Student: The site on osmotically inducible protein C from Flavobacteriaceae mixes charged lysines with greasy phenylalanines and methionines. How can an antibody Fv accommodate both?

The target is: MGAFASCILKNVERFSGMMKFSYTKATIEVNATRLENPPRMEHLIYNVTIYTNDKKLNTDLLKKNIEKFGTIYNTVKLSCAISGTVSVKQHV

The starting Fv is: VH: QVQLVQSGAEVKKPGSSVKVSCKASGYTFTSYEMHWVRQAPGQGLEWIGVINPYAGLTAYNQKFKGRATITADKSTSTAYMELSSLRSEDTAVYYCAREDIIYRPSNEIMDVWGQGTLVTVSS VL: QIQLTQSPSSLSASVGDRVTITCSASSSVGDFYWYQQKPGKAPKAWIYKASNLESGVPSRFSGSGSGTDYTLTISSLQPEDFATYYCQQEYGSDYTFGGGTKVEIK

Folding the sequences together gives this model.
Amino acid sequence: MGAFASCILKNVERFSGMMKFSYTKATIEVNATRLENPPRMEHLIYNVTIYTNDKKLNTDLLKKNIEKFGTIYNTVKLSCAISGTVSVKQHV
Amino acid sequence: QVQLVQSGAEVKKPGSSVKVSCKASGYTFTSYEMHWVRQAPGQGLEWIGVINPYAGLTAYNQKFKGRATITADKSTSTAYMELSSLRSEDTAVYYCAREDIIYRPSNEIMDVWGQGTLVTVSS
Amino acid sequence: QIQLTQSPSSLSASVGDRVTITCSASSSVGDFYWYQQKPGKAPKAWIYKASNLESGVPSRFSGSGSGTDYTLTISSLQPEDFATYYCQQEYGSDYTFGGGTKVEIK
Repeated sequence: MGAFASCILKNVERFSGMMKFSYTKATIEVNATRLENPPRMEHLIYNVTIYTNDKKLNTDLLKKNIEKFGTIYNTVKLSCAISGTVSVKQHV
Repeated sequence: QVQLVQSGAEVKKPGSSVKVSCKASGYTFTSYEMHWVRQAPGQGLEWIGVINPYAGLTAYNQKFKGRATITADKSTSTAYMELSSLRSEDTAVYYCAREDIIYRPSNEIMDVWGQGTLVTVSS
Repeated sequence: QIQLTQSPSSLSASVGDRVTITCSASSSVGDFYWYQQKPGKAPKAWIYKASNLESGVPSRFSGSGSGTDYTLTISSLQPEDFATYYCQQEYGSDYTFGGGTKVEIK
């Protein structure tokens, strides 16, 4: 989970340069559902929040870029379902 | 006037490599992603990979990872796809295709395709 | 890798017929697309994000579906609709095409 979260946040920073947006903070929350008998991961849910006043940020495109070029994202999705969100909160 | 012009047909021996070029014109090269897709004779379409050309980021079909290398030269608006360790089953028409990712709204579909490059692998 | 199964692999129909092509995914996909390809030519973008027609696509074409099951429908087949149609899905770096449906007139 730590490597997954770090990979996604690294891609947020990488794509902030490419997509030319600025932000003050990005956070990620990662949750997993487990099955029992036998214990295994079934579904991984991530939620990214970008703290920015940039009204031009296309969060759908950012999510697509993170997932398209995310090495750990594309590795983990081979073994469990992944869903997630990318949302914006204004910096106060 | 958006156009993708690919390099000419090639005949290759098994075990060799091929490098196909795709020159883009009529649009801002670094604002679109470039895909490579192949089609064996009488067969369907098979995705090879994609490049985001302004940072050189790539992603590949797992089937081709280790054999395919996609690059771009921003100064000439040209994308390249190199396939190594060629086999007879690599005989196909190879297409470049740009992905429409420009702003508001973006269709995000491969909207312009090159004319295709026939690569024939035979002993 | 997500597999797309197109049905039928080929069909023959008369001008004016309603034609339906299906595409089933082995698991849920992200975005979904259709392409038209005529013999000897590169594919053309046809329907984006499941149901939206590309510019210049006649209104007799429609797309629908979600999750794993998608359709392309031609409400009244015309002679210029002779082509092979491919579905395509996108999920992260997983891009796959269906096997194609060849539409023959008469």

Tutor: Every structure and binding outcome here is a computed prediction, with no laboratory measurement behind it. H: and L: mark the binder's heavy and light chains, target residues have no prefix, and numbering is sequential along each chain. At the start, the second heavy-chain loop covers M18 and F69, while binder glutamates pair with K64 and K68.

Student: Is a candidate with H:E33D, H:L57V, L:G92M and L:D94Y predicted to improve on the start?

Tutor: No, it is a large step backward, with no reliable docking. Shortening H:E33 may strain its salt bridge to K68, and shortening H:L57 may uncover R14, F15, M18 and F69, but the four changes cannot be separated.

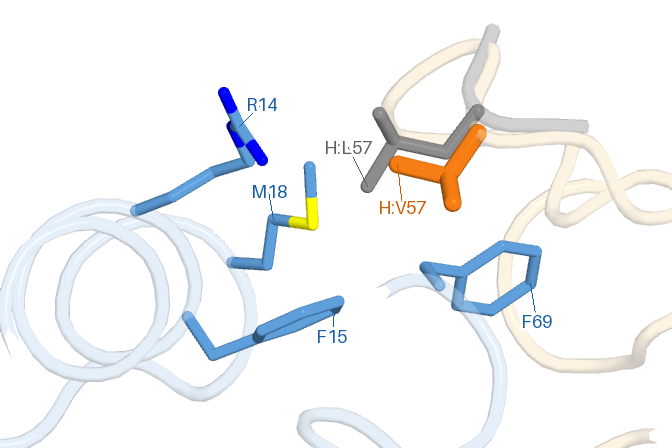
H:L57V is overlaid on the earlier pose near R14, F15, M18 and F69, with the old side chain gray, the new orange and the target blue. These views use one predicted model apiece and draw its polar contacts as dashes; the text counts only contacts that most of the models share.

Student: What would you anticipate from H:I102D with H:R104E?

Tutor: Essentially no change in predicted binding. These third-loop positions go from having no lasting contact to grazing L61 and K56. Other contacts appear, including H:I101 against L61, but the start remains the current lead.

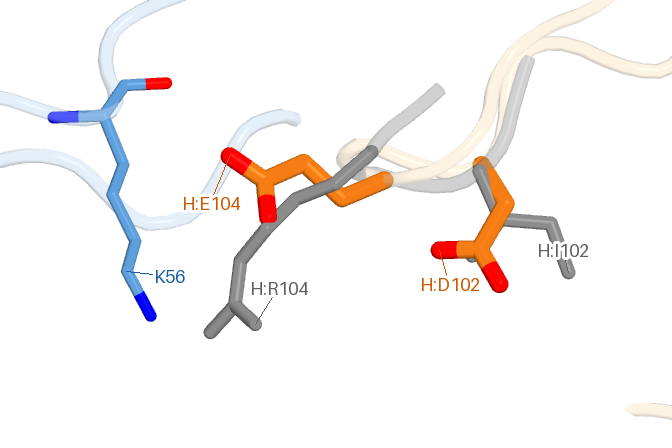
H:I102D and H:R104E appear with K56, the old binder overlaid on the new pose.

Student: Evaluate H:L57F, L:D31R and L:Y91R: better, worse or equivalent?

Tutor: Far worse in the prediction, and the binder's placement is uncertain. The arginines replace residues beside K64 and K77, so repulsion is plausible. Phenylalanine may also crowd the patch that H:L57 covers.

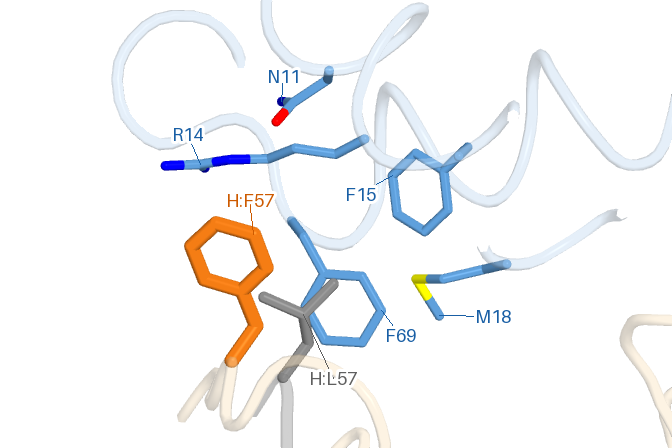
H:L57F is shown among R14, F15, M18 and F69.

Student: Is binding lower or higher after H:E108Q?

Tutor: Neither; it is predicted to be about the same. Glutamine trades the K64 salt bridge for packing on K64 and hydrogen bonds to D60 and K64, which apparently compensate. The current lead keeps glutamate.

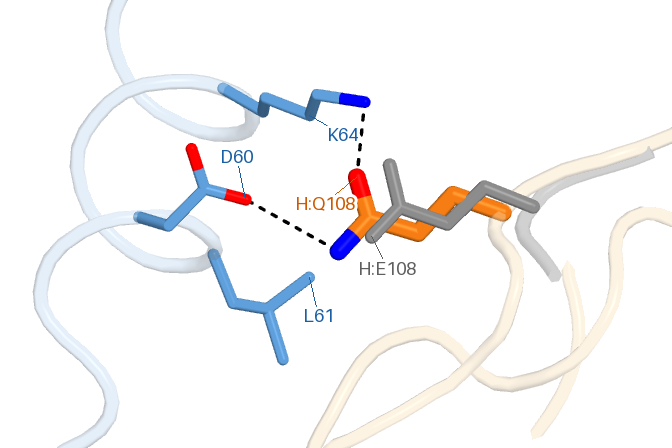
H:E108Q is shown beside D60, L61 and K64.

Student: Do H:T58V, H:R104E and L:E90Y impair binding?

Tutor: No, predicted binding improves, and this becomes the current lead. H:E104 hydrogen-bonds to N58, where arginine had no steady partner, and H:Y54 reaches the G17 backbone. L:Y90 gives up a K64 salt bridge, and H:V58 skims F69 as threonine did. No single change can take the credit.

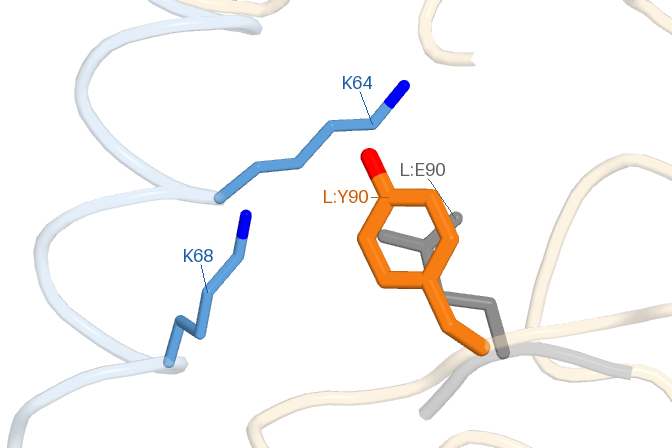
L:E90Y is shown with K64 and K68.

Student: Are H:S31D, H:E33F, H:N52G and H:I102D together an improvement?

Tutor: Yes, a predicted improvement, and all four carry forward. In the first heavy-chain loop, H:D31 gains a salt bridge to K20, while H:F33 exchanges the K68 bridge for packing against F15, N65, K68 and F69. An aromatic ring plausibly suits that greasy patch, and H:G52, though it sheds packing, may make room. H:D102 loses isoleucine's contact with M18.

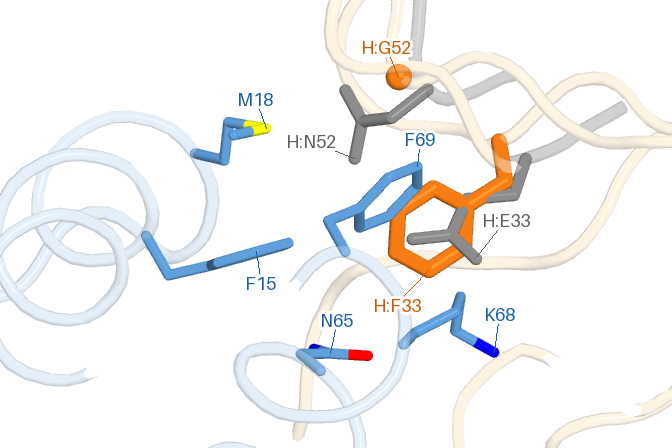
H:E33F and H:N52G are shown with F15, M18, N65, K68 and F69.

Student: What should I expect from L:Y90V, L:Y91R, L:G92D and L:Y95I?

Tutor: A large predicted decline. In this third light-chain loop, L:R91 sits by the like-charged K77, and L:D92 bridges to K77 but approaches the acidic E67. L:I95 lacks tyrosine's hydrogen bond to K68. The binder shifts, and H:F33 loses K68 too.

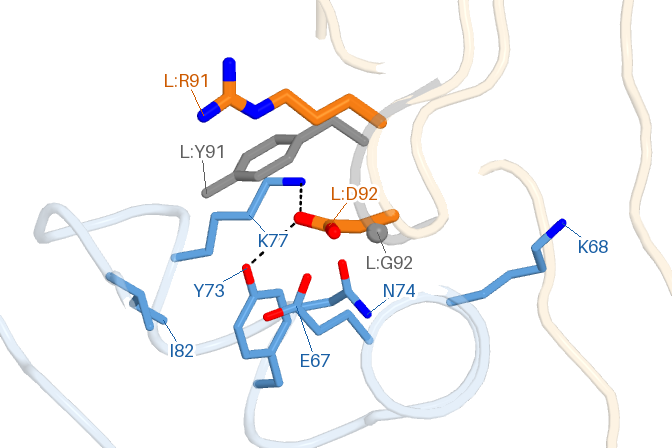
L:G92D and L:Y91R are shown near E67, Y73 and K77.

Student: Does L:Y91E make a better, worse or equivalent binder?

Tutor: A better one, as modelled, and it becomes the current lead. Tyrosine rested against K77; glutamate forms a salt bridge and a backbone hydrogen bond with it, and still hydrogen-bonds to Y73. That pairing seems to outweigh having E67 nearby.

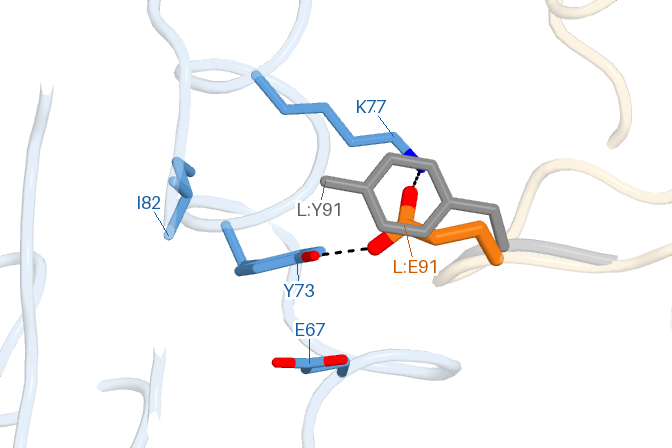
L:Y91E is shown with E67, Y73, K77 and I82.

Student: Is binding lower or higher with H:E99A and L:G92D?

Tutor: It is predicted to be much lower, and no dependable arrangement emerges. Alanine cannot keep H:E99's salt bridge to K68, and aspartate adds bulk and charge where glycine lay near E67. Either could be responsible.

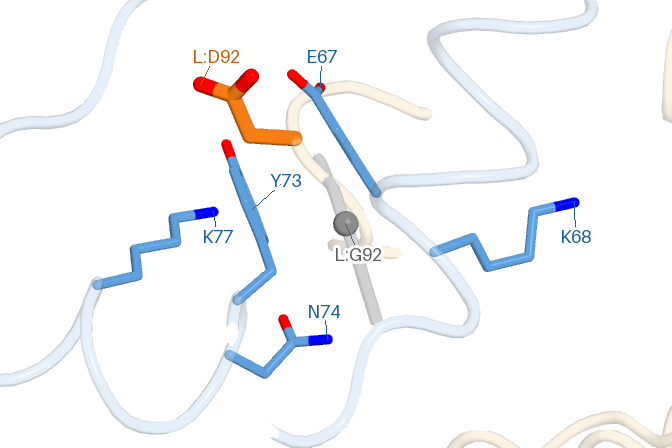
L:G92D is shown among E67, K68, Y73, N74 and K77.

Student: Do H:Y54H, H:L57Y, H:V58F and L:E91Y impair binding?

Tutor: Yes, severely in the prediction, leaving the new contacts unknown. This candidate removes the charge partner of K77 and alters the residues covering R14, F15, G17 and M18, so it may disturb two patches at once.

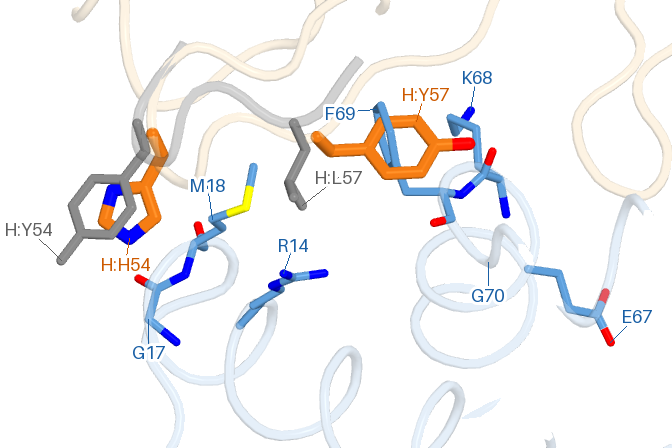
H:L57Y and H:Y54H are overlaid on the earlier pose near R14, G17, M18 and F69.

Student: Does H:D102G improve on the current lead?

Tutor: No, the two are predicted to be roughly equal, so aspartate stays. It only brushes L61, and glycine only brushes M19 and L61, suggesting that this side chain contributes little here.

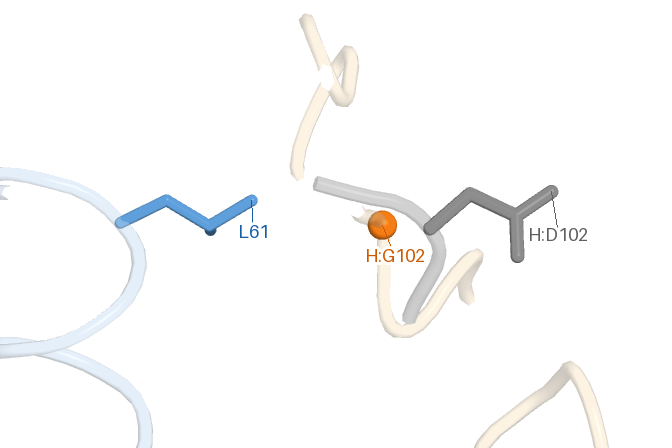
H:D102G is shown near L61.

Student: What do you anticipate for H:F33D, H:Y103D and L:Y90E?

Tutor: A steep decline in computed binding. Salt bridges form from H:D33 to K68 and from L:E90 to K64, but the ring's packing on F15, N65 and K68 disappears. H:D103 also gives up tyrosine's contacts with M19, D54, K56 and L57. Added salt bridges apparently need not repay lost packing.

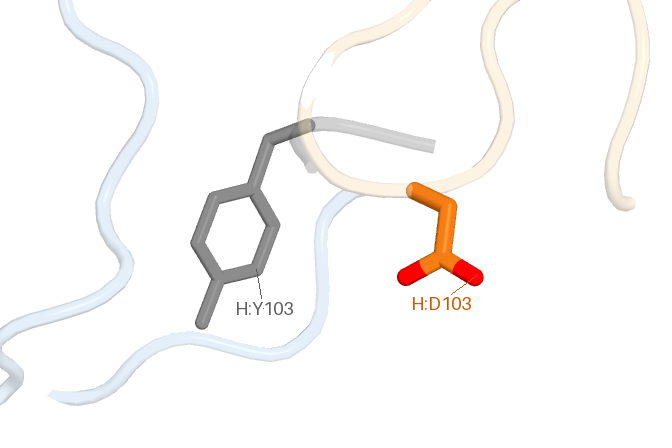
H:Y103D is shown with the old binder overlaid on the new pose.

Student: How do H:V58T, H:D102I, L:Y90E and L:E91Y rate: better, worse or equivalent?

Tutor: Worse, by prediction. These reversions let L:E90 pair with K64 and K68, and H:I102 lie against M19 and K20. However, the K77 salt bridge goes, along with several H:Y103 contacts, and those losses may dominate.

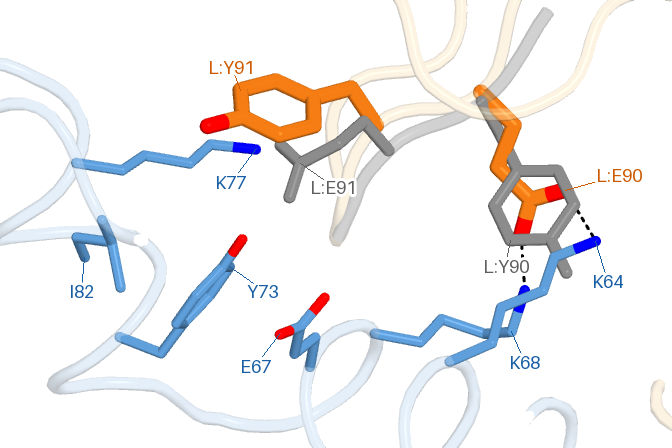
L:E91Y and L:Y90E are shown with K64, K68, Y73 and K77.

Student: Does binding fall or rise with H:F33L, L:D31L, L:Y90W and L:S93D?

Tutor: It is expected to fall sharply, with no trustworthy model of the complex. The changes remove the H:F33 ring and L:D31's salt bridge to K64, add bulk beside that lysine, and replace the serine that hydrogen-bonds to N74. Their shares are unknown.

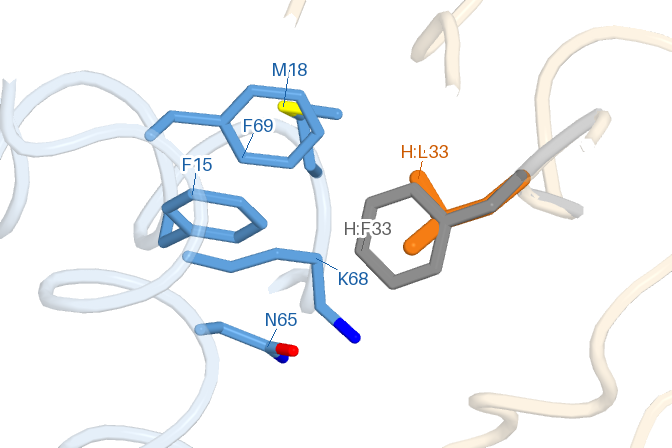
H:F33L is overlaid on the earlier pose near F15, N65, K68 and F69.

Student: Do H:F33R and H:D102N harm binding?

Tutor: Yes, predicted binding suffers greatly, and the docking is unresolved. Since glycine can replace H:D102, arginine is the likelier cause: it would put positive charge beside K68, in a largely nonpolar patch.

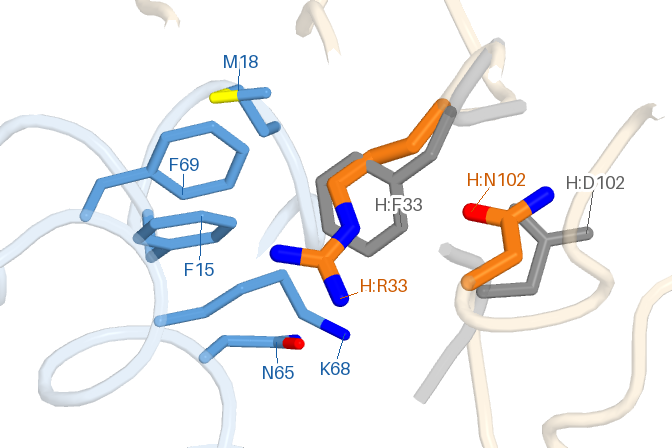
H:F33R and H:D102N are overlaid on the earlier pose with F15, N65, K68 and F69.

Student: Is the candidate with H:F33A, H:G52N and L:E91Y an improvement?

Tutor: No, it is a large predicted setback. H:A33 has no lasting target contact, and L:Y91 lies against K77 without pairing its charge. H:N52 regains packing on F69, apparently too little to compensate.

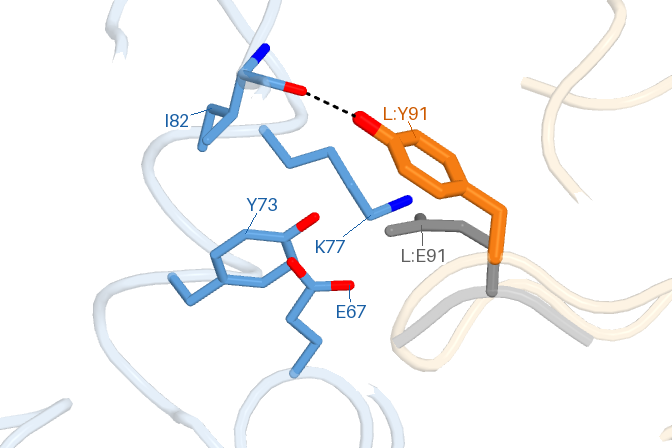
L:E91Y is shown with E67, Y73, K77 and I82.

Student: What outcome would you expect from H:D100E with H:Y103D?

Tutor: A predicted improvement, making this the current lead. H:E100, like the aspartate before it, has no steady target contact. H:D103 sheds tyrosine's packing but keeps its backbone hydrogen bond to N58. Meanwhile, H:I101's backbone bonds to N65, H:D102 meets M19 and H:E104 bonds to N58. The loop may settle better, though the contacts do not fully explain the gain. H:Y103D also appears in an earlier, much poorer candidate, so its company seems to matter.

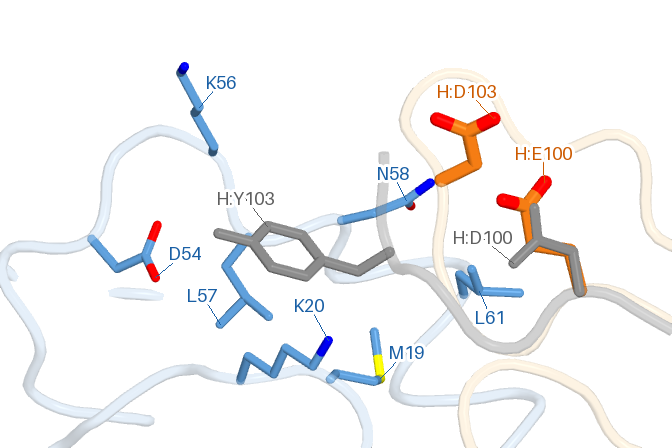
H:Y103D and H:D100E are shown with M19, D54, K56, L57 and N58.

Student: Evaluate L:Y95A: better, worse or equivalent?

Tutor: A far worse binder, as predicted. Alanine loses tyrosine's hydrogen bond to K68 and makes no steady replacement. The heavy chain's bonds to N58 also vanish, suggesting that this tyrosine helps seat the whole binder.

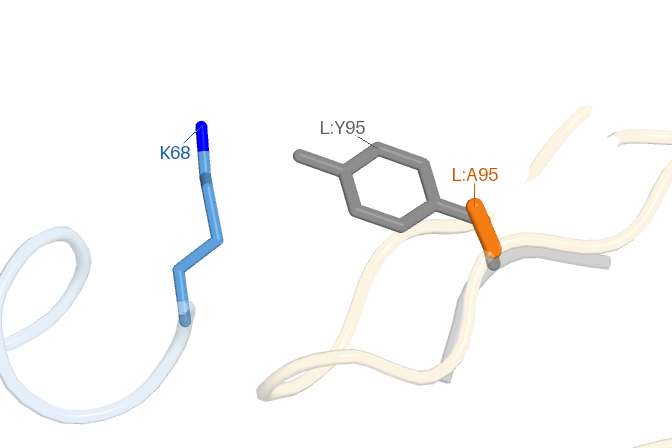
L:Y95A is shown beside K68.

Student: Which design is best overall?

Tutor: The one that adds H:D100E and H:Y103D to the earlier H:S31D, H:E33F, H:N52G, H:T58V, H:I102D, H:R104E, L:E90Y and L:Y91E. It is predicted to bind far better than the start, with a confidently modelled interface.

Its sequence is: VH: QVQLVQSGAEVKKPGSSVKVSCKASGYTFTDYFMHWVRQAPGQGLEWIGVIGPYAGLVAYNQKFKGRATITADKSTSTAYMELSSLRSEDTAVYYCAREEIDDEPSNEIMDVWGQGTLVTVSS VL: QIQLTQSPSSLSASVGDRVTITCSASSSVGDFYWYQQKPGKAPKAWIYKASNLESGVPSRFSGSGSGTDYTLTISSLQPEDFATYYCQQYEGSDYTFGGGTKVEIK

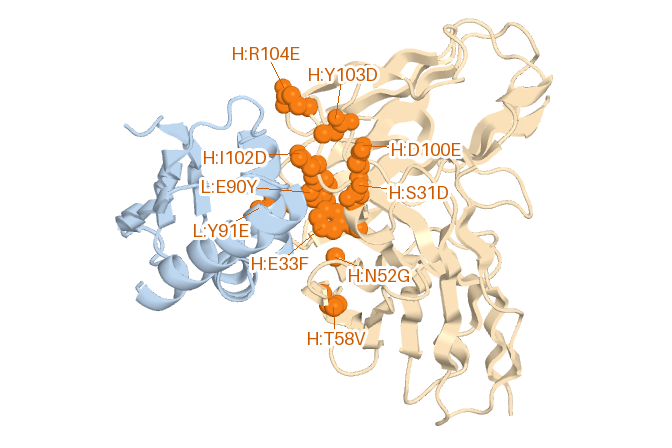
The whole final complex shows the target in pale blue, the binder in pale orange and side chains differing from the start as orange spheres.

Student: What does this target want from a binder?

Tutor: The predictions favor a nonpolar center, with aromatic H:F33 joined by H:V50, H:Y54, H:L57, H:A59 and H:I101 over F15, M18 and F69. Around it, they favor acids facing lysines: H:D31 for K20, H:E99 for K68, L:E91 for K77, and L:D31 and H:E108 for K64, although glutamine can replace H:E108. Hydrogen bonds complete the interface, from L:Y95 to K68, L:S93 to N74, and H:D103 and H:E104 to N58. Single changes support L:E91 and L:Y95 most directly.

The predictions disfavor trimming L:Y95. On the less certain evidence of combined changes, they also disfavor arginine beside the lysines, small or charged replacements for H:F33, losing H:E99, resizing H:L57 and adding a side chain at L:G92.